Engineer: What is the target?

Analyst: It is a bacterial FHA domain-containing protein, possibly just one domain of it. The site is a patch of strands and adjoining loops.

Engineer: The target sequence is: MNNSKQSSRLIGWLISYDLDALGKAYEIRAGRTLITSGNGDGRRTITISSSDLSAPHLAMNASAKHTLQVQDIFSEAGSFITRNGSSEEQPLSGPAEIKHGDWLRIGTKARFQLCLIDGPAR

The starting nanobody, numbered sequentially rather than by an antibody scheme, is: EVQLVESGGGLVQPGGSLRLSCTASGMIGGEDFMGWYRQAPGNQRELAATIFFDTKTIYADSVKGRFTISRDKNTVYLQMNSLKPEDTAVYYCHLNLIDDWFNPKRYWGQGTQVTVSS

In silico complex, binder last:
């Protein structure tokens, strides 16, 4: 039986080739998740081992309607978005919705592309 | 308004132990994470340990295995064992609040001095 204390609906992935040349995918499930540096695993966190990420670095809020919002949480190196189809990178200065195909750069190096499963509110 | 009240610093010989505590007053609820940063004279403030959602802990490499962070509700503790002179610093309690809609707030304590010397 599912203990519904954490959201479990899978809505997509963040995918990067900057952390592993073969690519790494991080599941995005409905609910709130923190992206952070450091060691160890935990529910509701995505841990990325890099010296340029803060602990924590970025908050994500994913909905069961397959939407994702993100906000930088006082990171030292910042978080940045590049919209799908654009060449212009912009800093995250407040909460922002990230859509399928958009890119996030978290810290100085790691870039992730968002892949969202097509959902009812898309 | 949230206030952080720290205690437990002091003078200790190398190899000794200290236990820091920090209580967040004036708030209840919300999602948060608490931790400890430290600042030695002439250096920038650096992470010592952080605990997220009562479950995930993160340590600086320089303290891993010697320091243990733990939390009970609004109070965070840092157990510091096998202390070395390079652990001498002001230790600052740290709280980040994240509400339901990404309205994060950051708070710092006043700092508590830890001195490790012969």
């Amino acid at each position: 039986m599912n203990n519904s204390k954490q959201s479990s609906r899978l809505i997509g992935w963040l995918i990067s080739y900057d952390l592993d040349a073969l690519g790494k995918a991080y599941e995005i499930r409905a609910g709130r998740t923190l992206i952070t540096s450091g060691n160890g695993d935990g529910r509701r966190t995505i841990t990325i081992s890099s010296s340029d990420l803060s602990a924590p670095h970025l908050a994500m809020n994913a909905s069961a309607k397959h939407t994702l919002q993100v906000q930088d949480i006082f990171s030292e190196a910042g978080s940045f978005i590049t919209r799908n189809g654009s060449s212009e990178e912009q800093p995250l200065s407040g909460p922002a919705e990230i859509k399928h195909g958009d890119w996030l750069r978290i810290g100085t190096k790691a870039r992730f592309q968002l892949c969202l499963i097509d959902g009812p509110a898309r | 308004e949230v206030q952080l009240v720290e205690s437990g610093g002091g003078l200790v010989q190398p190899g000794g132990s200290l236990r820091l505590s920090c209580t967040a007053s004036g708030m209840i609820g919300g999602e948060d994470f608490m931790g400890w940063y430290r600042q030695a004279p002439g250096n920038q403030r650096e992470l010592a340990a952080t605990i997220f959602f009562d479950t995930k802990t993160i340590y600086a490499d320089s303290v891993k295995g010697r320091f243990t962070i733990s939390r009970d509700k609004n109070t965070v503790y840092l157990q510091m064992n096998s202390l070395k002179p390079e652990d001498t610093a002001v230790y600052y309690c740290h709280l980040n609040l994240i509400d339901d809609w990404f309205n994060p707030k950051r708070y710092w304590g006043q700092g508590t001095q830890v001195t490790v010397s012969s």

What evidence do we have?

Analyst: All structures and binding effects here are computed, with nothing measured. Each candidate is compared with the parent, the best design so far.

Engineer: What does E31R do in CDR1?

Analyst: It is predicted to destabilize the complex. Glu31 forms salt bridges with target Arg32 and Arg44. Arginine probably turns that attraction into repulsion, and no reliable pose emerges.

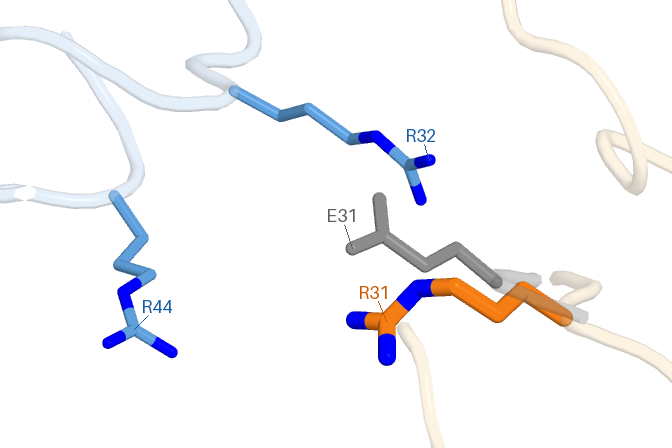
E31R is shown with the old side chain in gray, the new one in orange, and target Arg32 and Arg44 in blue. Only one of the repeated predictions is pictured each time, with dashes for its possible hydrogen bonds; the text counts only contacts that most of the models share.

Engineer: And N103M in CDR3?

Analyst: This candidate is expected to be a weaker binder. Asn103 only grazes target Gln71, and the methionine version has no dependable placement, so contacts don't explain the loss.

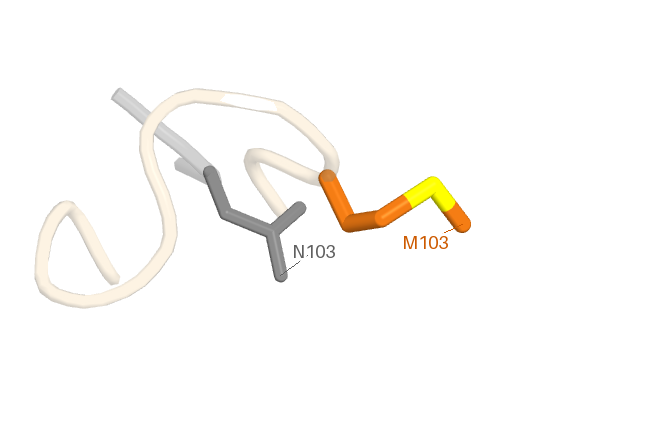
N103M is shown with no target residue close enough to draw.

Engineer: What about F52Y in CDR2?

Analyst: The prediction is a less stable complex. Phe52 rests against target Thr36, Ala55 and Pro56. Tyrosine's hydroxyl may fit poorly on this largely nonpolar patch, though its position is uncertain.

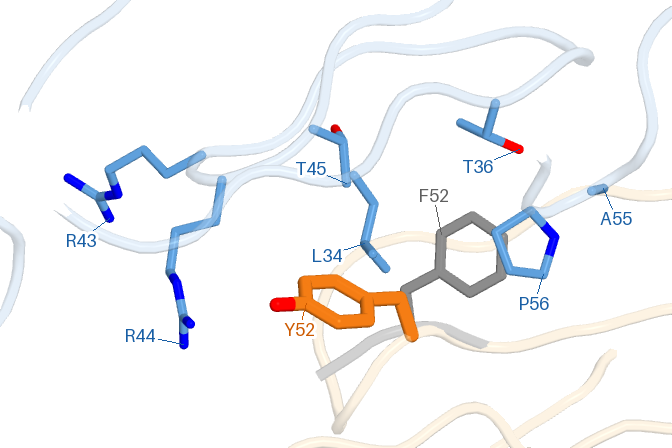
F52Y is laid onto the parent's pose, with target Leu34, Thr36, Ala55 and Pro56.

Engineer: How does F33M fare in CDR1?

Analyst: A weaker binder is expected. Phe33 covers target Leu34, Pro56 and Ile73. The candidate has no clear binding geometry, but flexible methionine may fill that hydrophobic space less well than a ring.

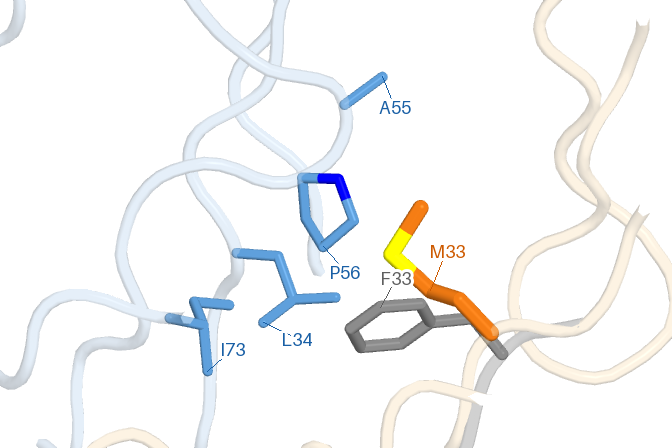
F33M is overlaid on the parent's pose, with target Leu34, Pro56 and Ile73.

Engineer: What happens with N96D in CDR3?

Analyst: It is predicted to destabilize the complex. Asn96 lightly brushes target Phe74. A charge beside that ring may be costly to bury, although the candidate's pose is unresolved.

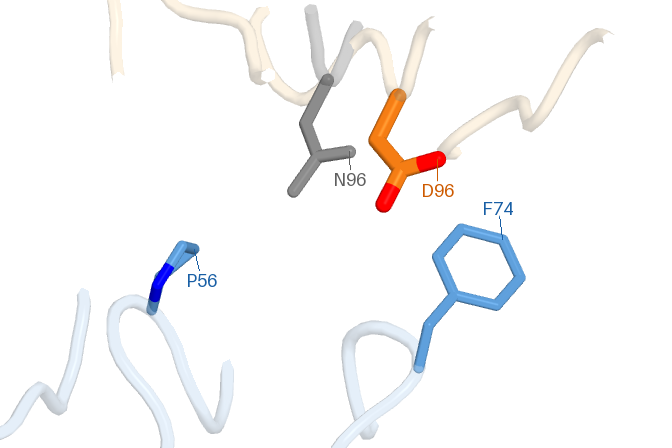
N96D appears with target Pro56 and Phe74.

Engineer: And P104I, in the same loop?

Analyst: That is expected to be a weaker binder. Pro104 lies against target Gln71 and Phe74. Isoleucine gives no trustworthy arrangement to compare, leaving the cause open.

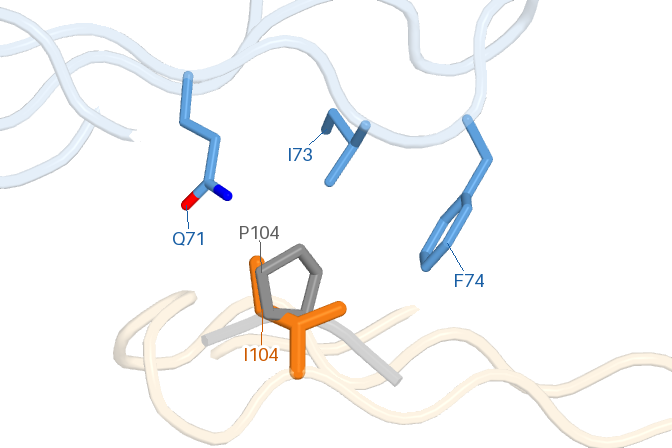
P104I is laid onto the parent's pose, with target Gln71, Ile73 and Phe74.

Engineer: What does I58L do in CDR2?

Analyst: The substitution is predicted to destabilize the complex. Ile58 sits against target Gly38 and Ala55. Leucine is the same size but branches differently, so shape may matter here, though its contacts cannot be established.

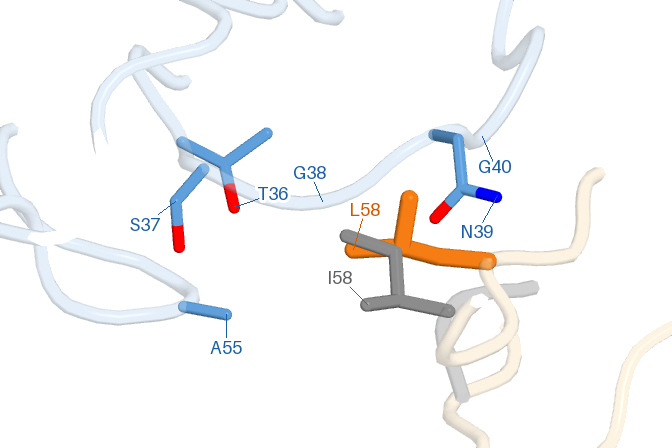
I58L appears with target Thr36, Gly38 and Ala55.

Engineer: How about R106V in CDR3?

Analyst: The expectation is a weaker binder. Arg106 leans on target Phe74 and hydrogen-bonds to its backbone. The candidate's pose is uncertain, but valine lacks both the reach and a side-chain donor.

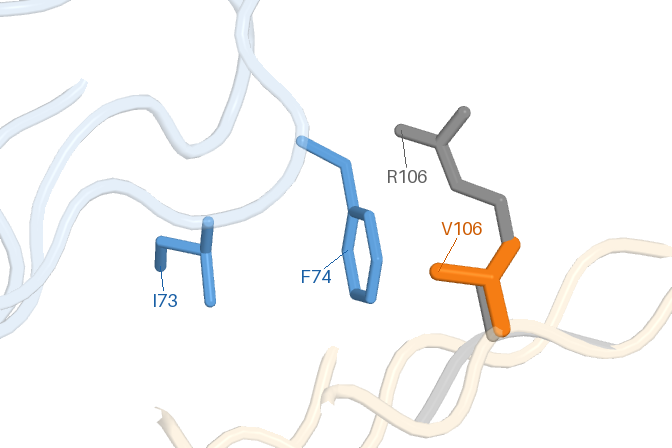
R106V is overlaid on the parent's pose, with target Ile73 and Phe74.

Engineer: What comes of F33D?

Analyst: A destabilized complex is predicted, without a convincing pose. Aspartate replaces the ring on target Leu34, Pro56 and Ile73 with a small charged group. Together with methionine, this suggests a preference for a broad nonpolar surface.

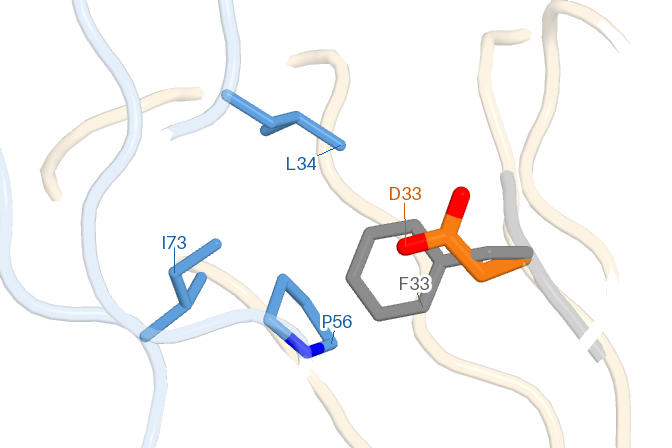
F33D is laid onto the parent's pose, with target Leu34, Pro56 and Ile73.

Engineer: And N96R?

Analyst: It is expected to be a weaker binder. The faint contact with target Phe74 gives way to an undetermined arrangement. Both charges fare poorly on this parent, plausibly because the surroundings are nonpolar.

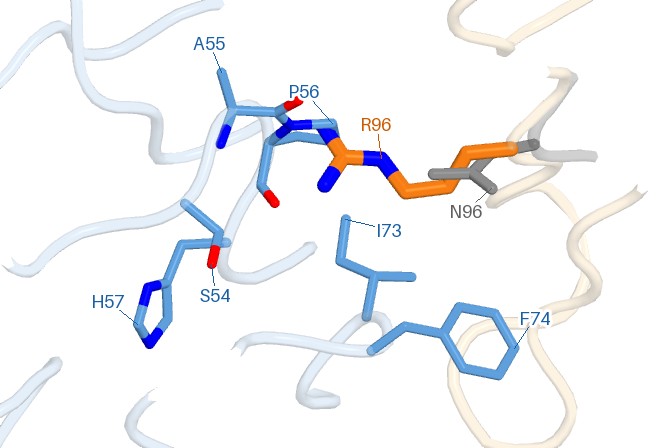
N96R is overlaid on the parent's pose, with target Pro56, Ile73 and Phe74.

Engineer: What does F52W give?

Analyst: It is predicted to destabilize the complex. Tryptophan may be too bulky where phenylalanine meets target Thr36, Ala55 and Pro56, but there is no firm pose to confirm it.

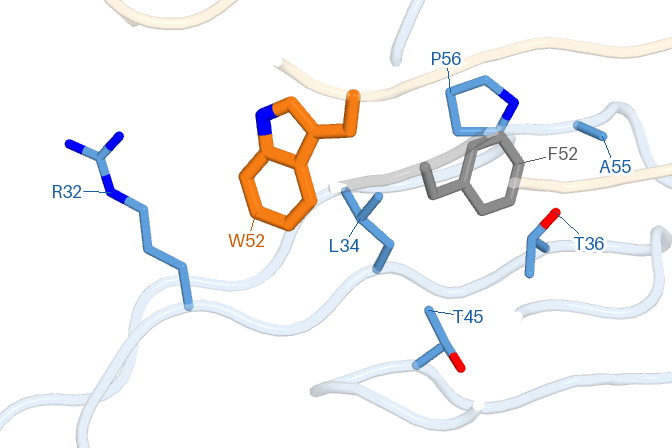
F52W appears with target Leu34, Thr36, Ala55 and Pro56.

Engineer: What about W101N in CDR3?

Analyst: This candidate is expected to be a much stronger binder, and it becomes the parent. Trp101 rests on target Gln69, whereas Asn101 makes no lasting target contact. Its neighbor Phe102 gains packing against target Val70. Removing the bulky ring may let the loop settle better, so a contact is not necessarily worth keeping.

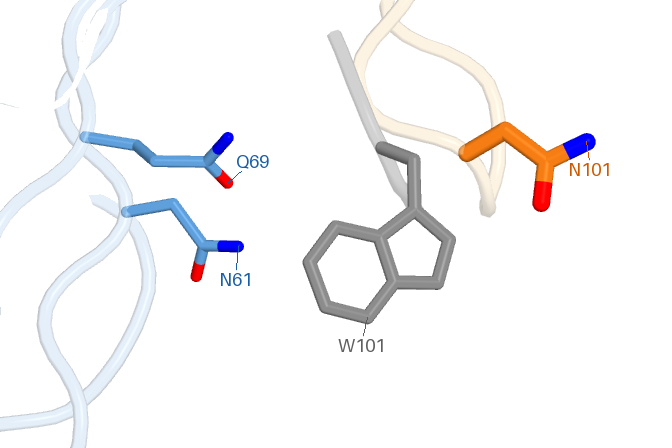
W101N appears with target Asn61 and Gln69.

Engineer: How does P104K fare on that parent?

Analyst: It is predicted to destabilize the complex severely. Proline packs against target Gln71 and Phe74, while the lysine candidate cannot be placed reliably. The contacts don't account for so large a drop.

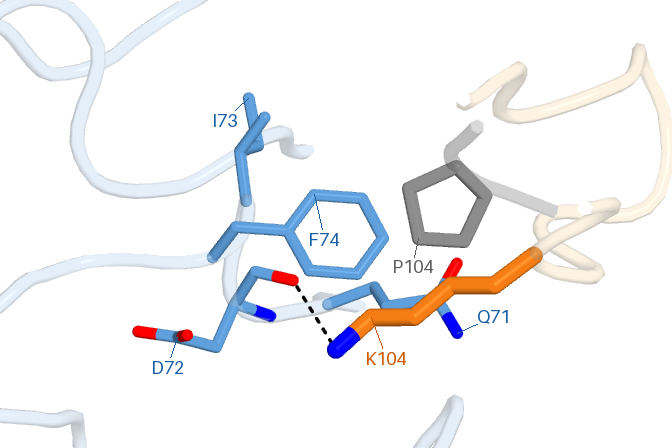
P104K appears with target Gln71, Asp72, Ile73 and Phe74.

Engineer: And F52R?

Analyst: A far weaker binder is expected. In this parent, Phe52 touches target Thr36, Thr45, Ala55 and Pro56. Arginine probably brings unwelcome charge to that patch, though its pose is unclear.

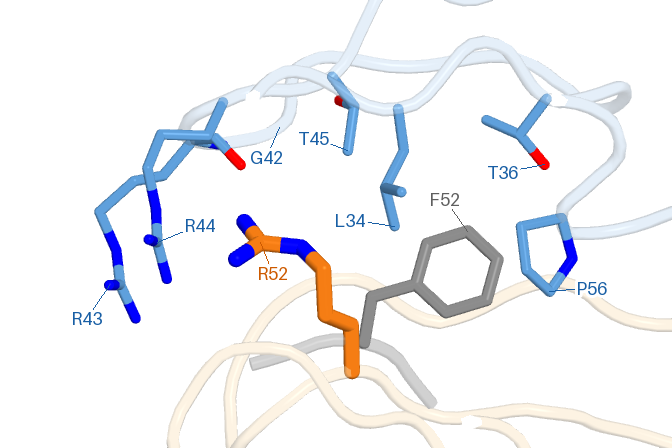
F52R is laid onto the parent's pose, with target Thr36, Arg44, Thr45 and Pro56.

Engineer: What does D54Y do in CDR2?

Analyst: Predicted stability is essentially unchanged, so the parent stays. Asp54 forms a salt bridge with target Arg43, and tyrosine holds no steady contact. That bridge apparently contributes little.

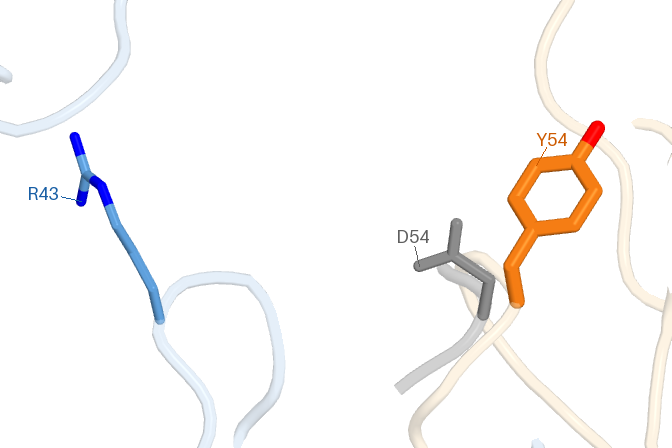
D54Y appears with target Arg43.

Engineer: What happens with N96I?

Analyst: It is predicted to stabilize the complex and is carried forward alongside W101N. In the parent, Asn96 touches target Ile73. Ile96 instead packs against target Pro56 and Phe74, and the binder's Pro104 picks up Ile73. A hydrophobic side chain seems to suit these rings, although the charged versions come from a different parent.

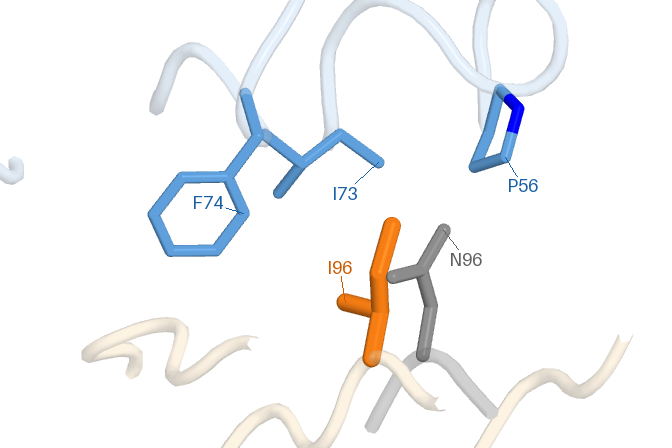
N96I appears with target Pro56, Ile73 and Phe74.

Engineer: And D99E in CDR3?

Analyst: It is expected to bind about as well as the parent, which stays. Either acid only skims target Arg32. Elsewhere, Ile98 gains packing on that arginine while Phe102 loses it, Arg106 gains a hydrogen bond to the backbone of target Phe74, and Phe52 leaves target Leu34. These shifts may cancel.

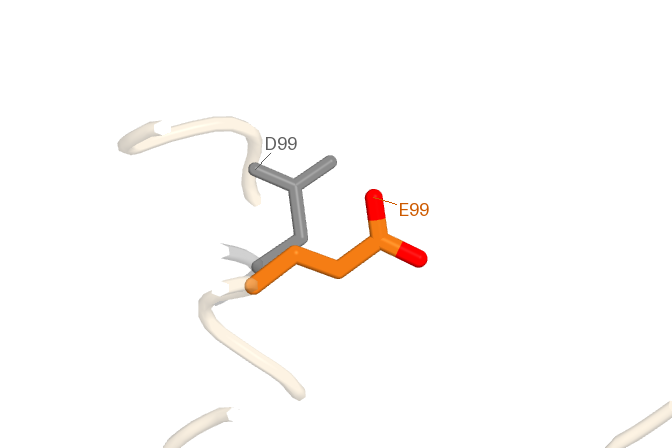
D99E is shown with no target residue close enough to draw.

Engineer: What does P104K do with Ile96 present?

Analyst: Here it is expected to give a stronger binder, and it is kept. Lysine preserves proline's packing on target Gln71, Ile73 and Phe74 and adds a hydrogen bond to the backbone of target Asp72. The backbone of binder Asp100 also bonds to target Arg32, and Arg106 to the Phe74 backbone, while Phe102 loses contact with Arg32.

The parents for the two P104K candidates differ only by N96I. Perhaps Ile96 supports the loop so that lysine can pack with its carbon chain and donate a hydrogen bond from its tip.

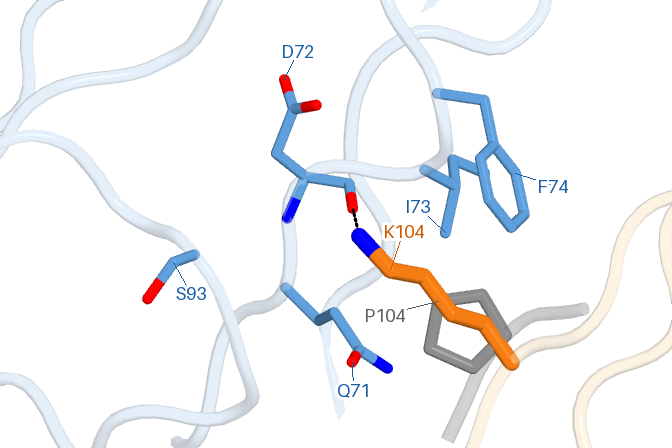
P104K appears with target Gln71, Asp72, Ile73 and Phe74.

Engineer: How about F52M?

Analyst: It is predicted to leave stability about the same and is not adopted. Methionine keeps phenylalanine's contacts with target Leu34, Thr36 and Pro56, losing Ala55. On this parent, a nonpolar side chain of similar size seems sufficient without a ring.

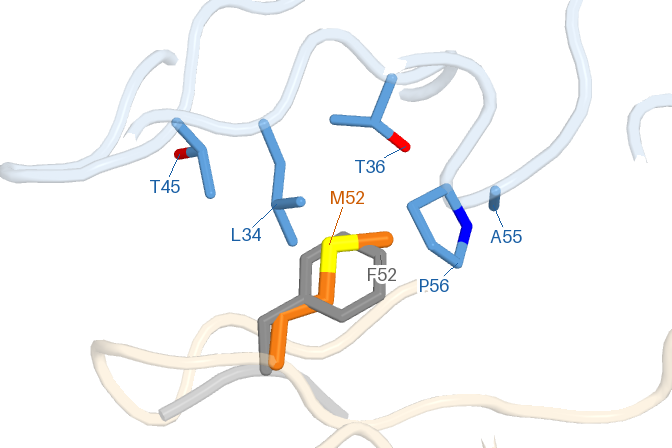
F52M appears with target Leu34, Thr36, Ala55 and Pro56.

Engineer: Which design is best overall?

Analyst: The one combining W101N, N96I and P104K, all in CDR3. It is expected to be a much stronger binder than the start, and its interface is modelled with confidence.

Its sequence is: EVQLVESGGGLVQPGGSLRLSCTASGMIGGEDFMGWYRQAPGNQRELAATIFFDTKTIYADSVKGRFTISRDKNTVYLQMNSLKPEDTAVYYCHLILIDDNFNKKRYWGQGTQVTVSS

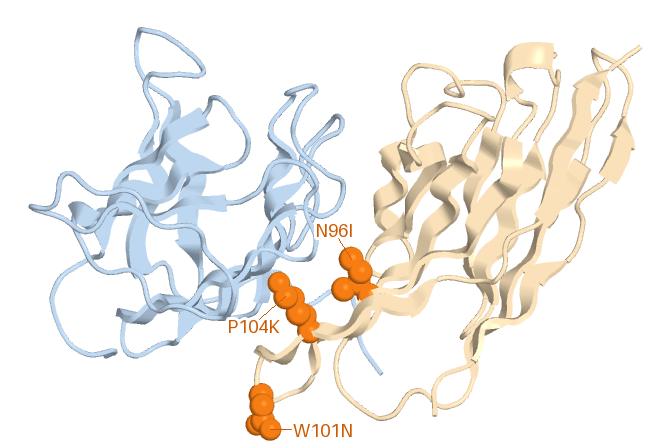
The final complex shows the target in pale blue, the binder in pale orange, and side chains that differ from the start as orange spheres.

Engineer: So what does this target want from a binder?

Analyst: The predictions favor nonpolar packing with well-placed polar partners. In CDR1, that means acidic Glu31 facing target Arg44 and aromatic Phe33 on target Leu34. In CDR2, they favor phenylalanine or methionine at 52 against target Leu34, Thr36 and Pro56, and isoleucine at 58 against target Gly38 and Ala55. Binder Phe53 also packs on Leu34, and Lys56 hydrogen-bonds to target Asn39, Gly40 and Thr47, though neither is varied.

In CDR3, they favor hydrophobic Ile96 against target Pro56 and Phe74, and asparagine over tryptophan at 101, next to Phe102, which spreads across target Ala59 to Asn61, Gln69 to Gln71, and Pro95. Lys104 and Arg106 supply long side chains that pack on target Phe74 and hydrogen-bond to the target backbone, but Lys104 is favored only with Ile96 present. Binder positions 54 and 99 tolerate the substitutions tried.

The predictions argue against arginine at 31, charge at 33, 52 or 96, and larger aromatics at 52. They also disfavor F33M, I58L, N103M, P104I and R106V, at least on the starting design, since a substitution's effect can reverse when the parent changes.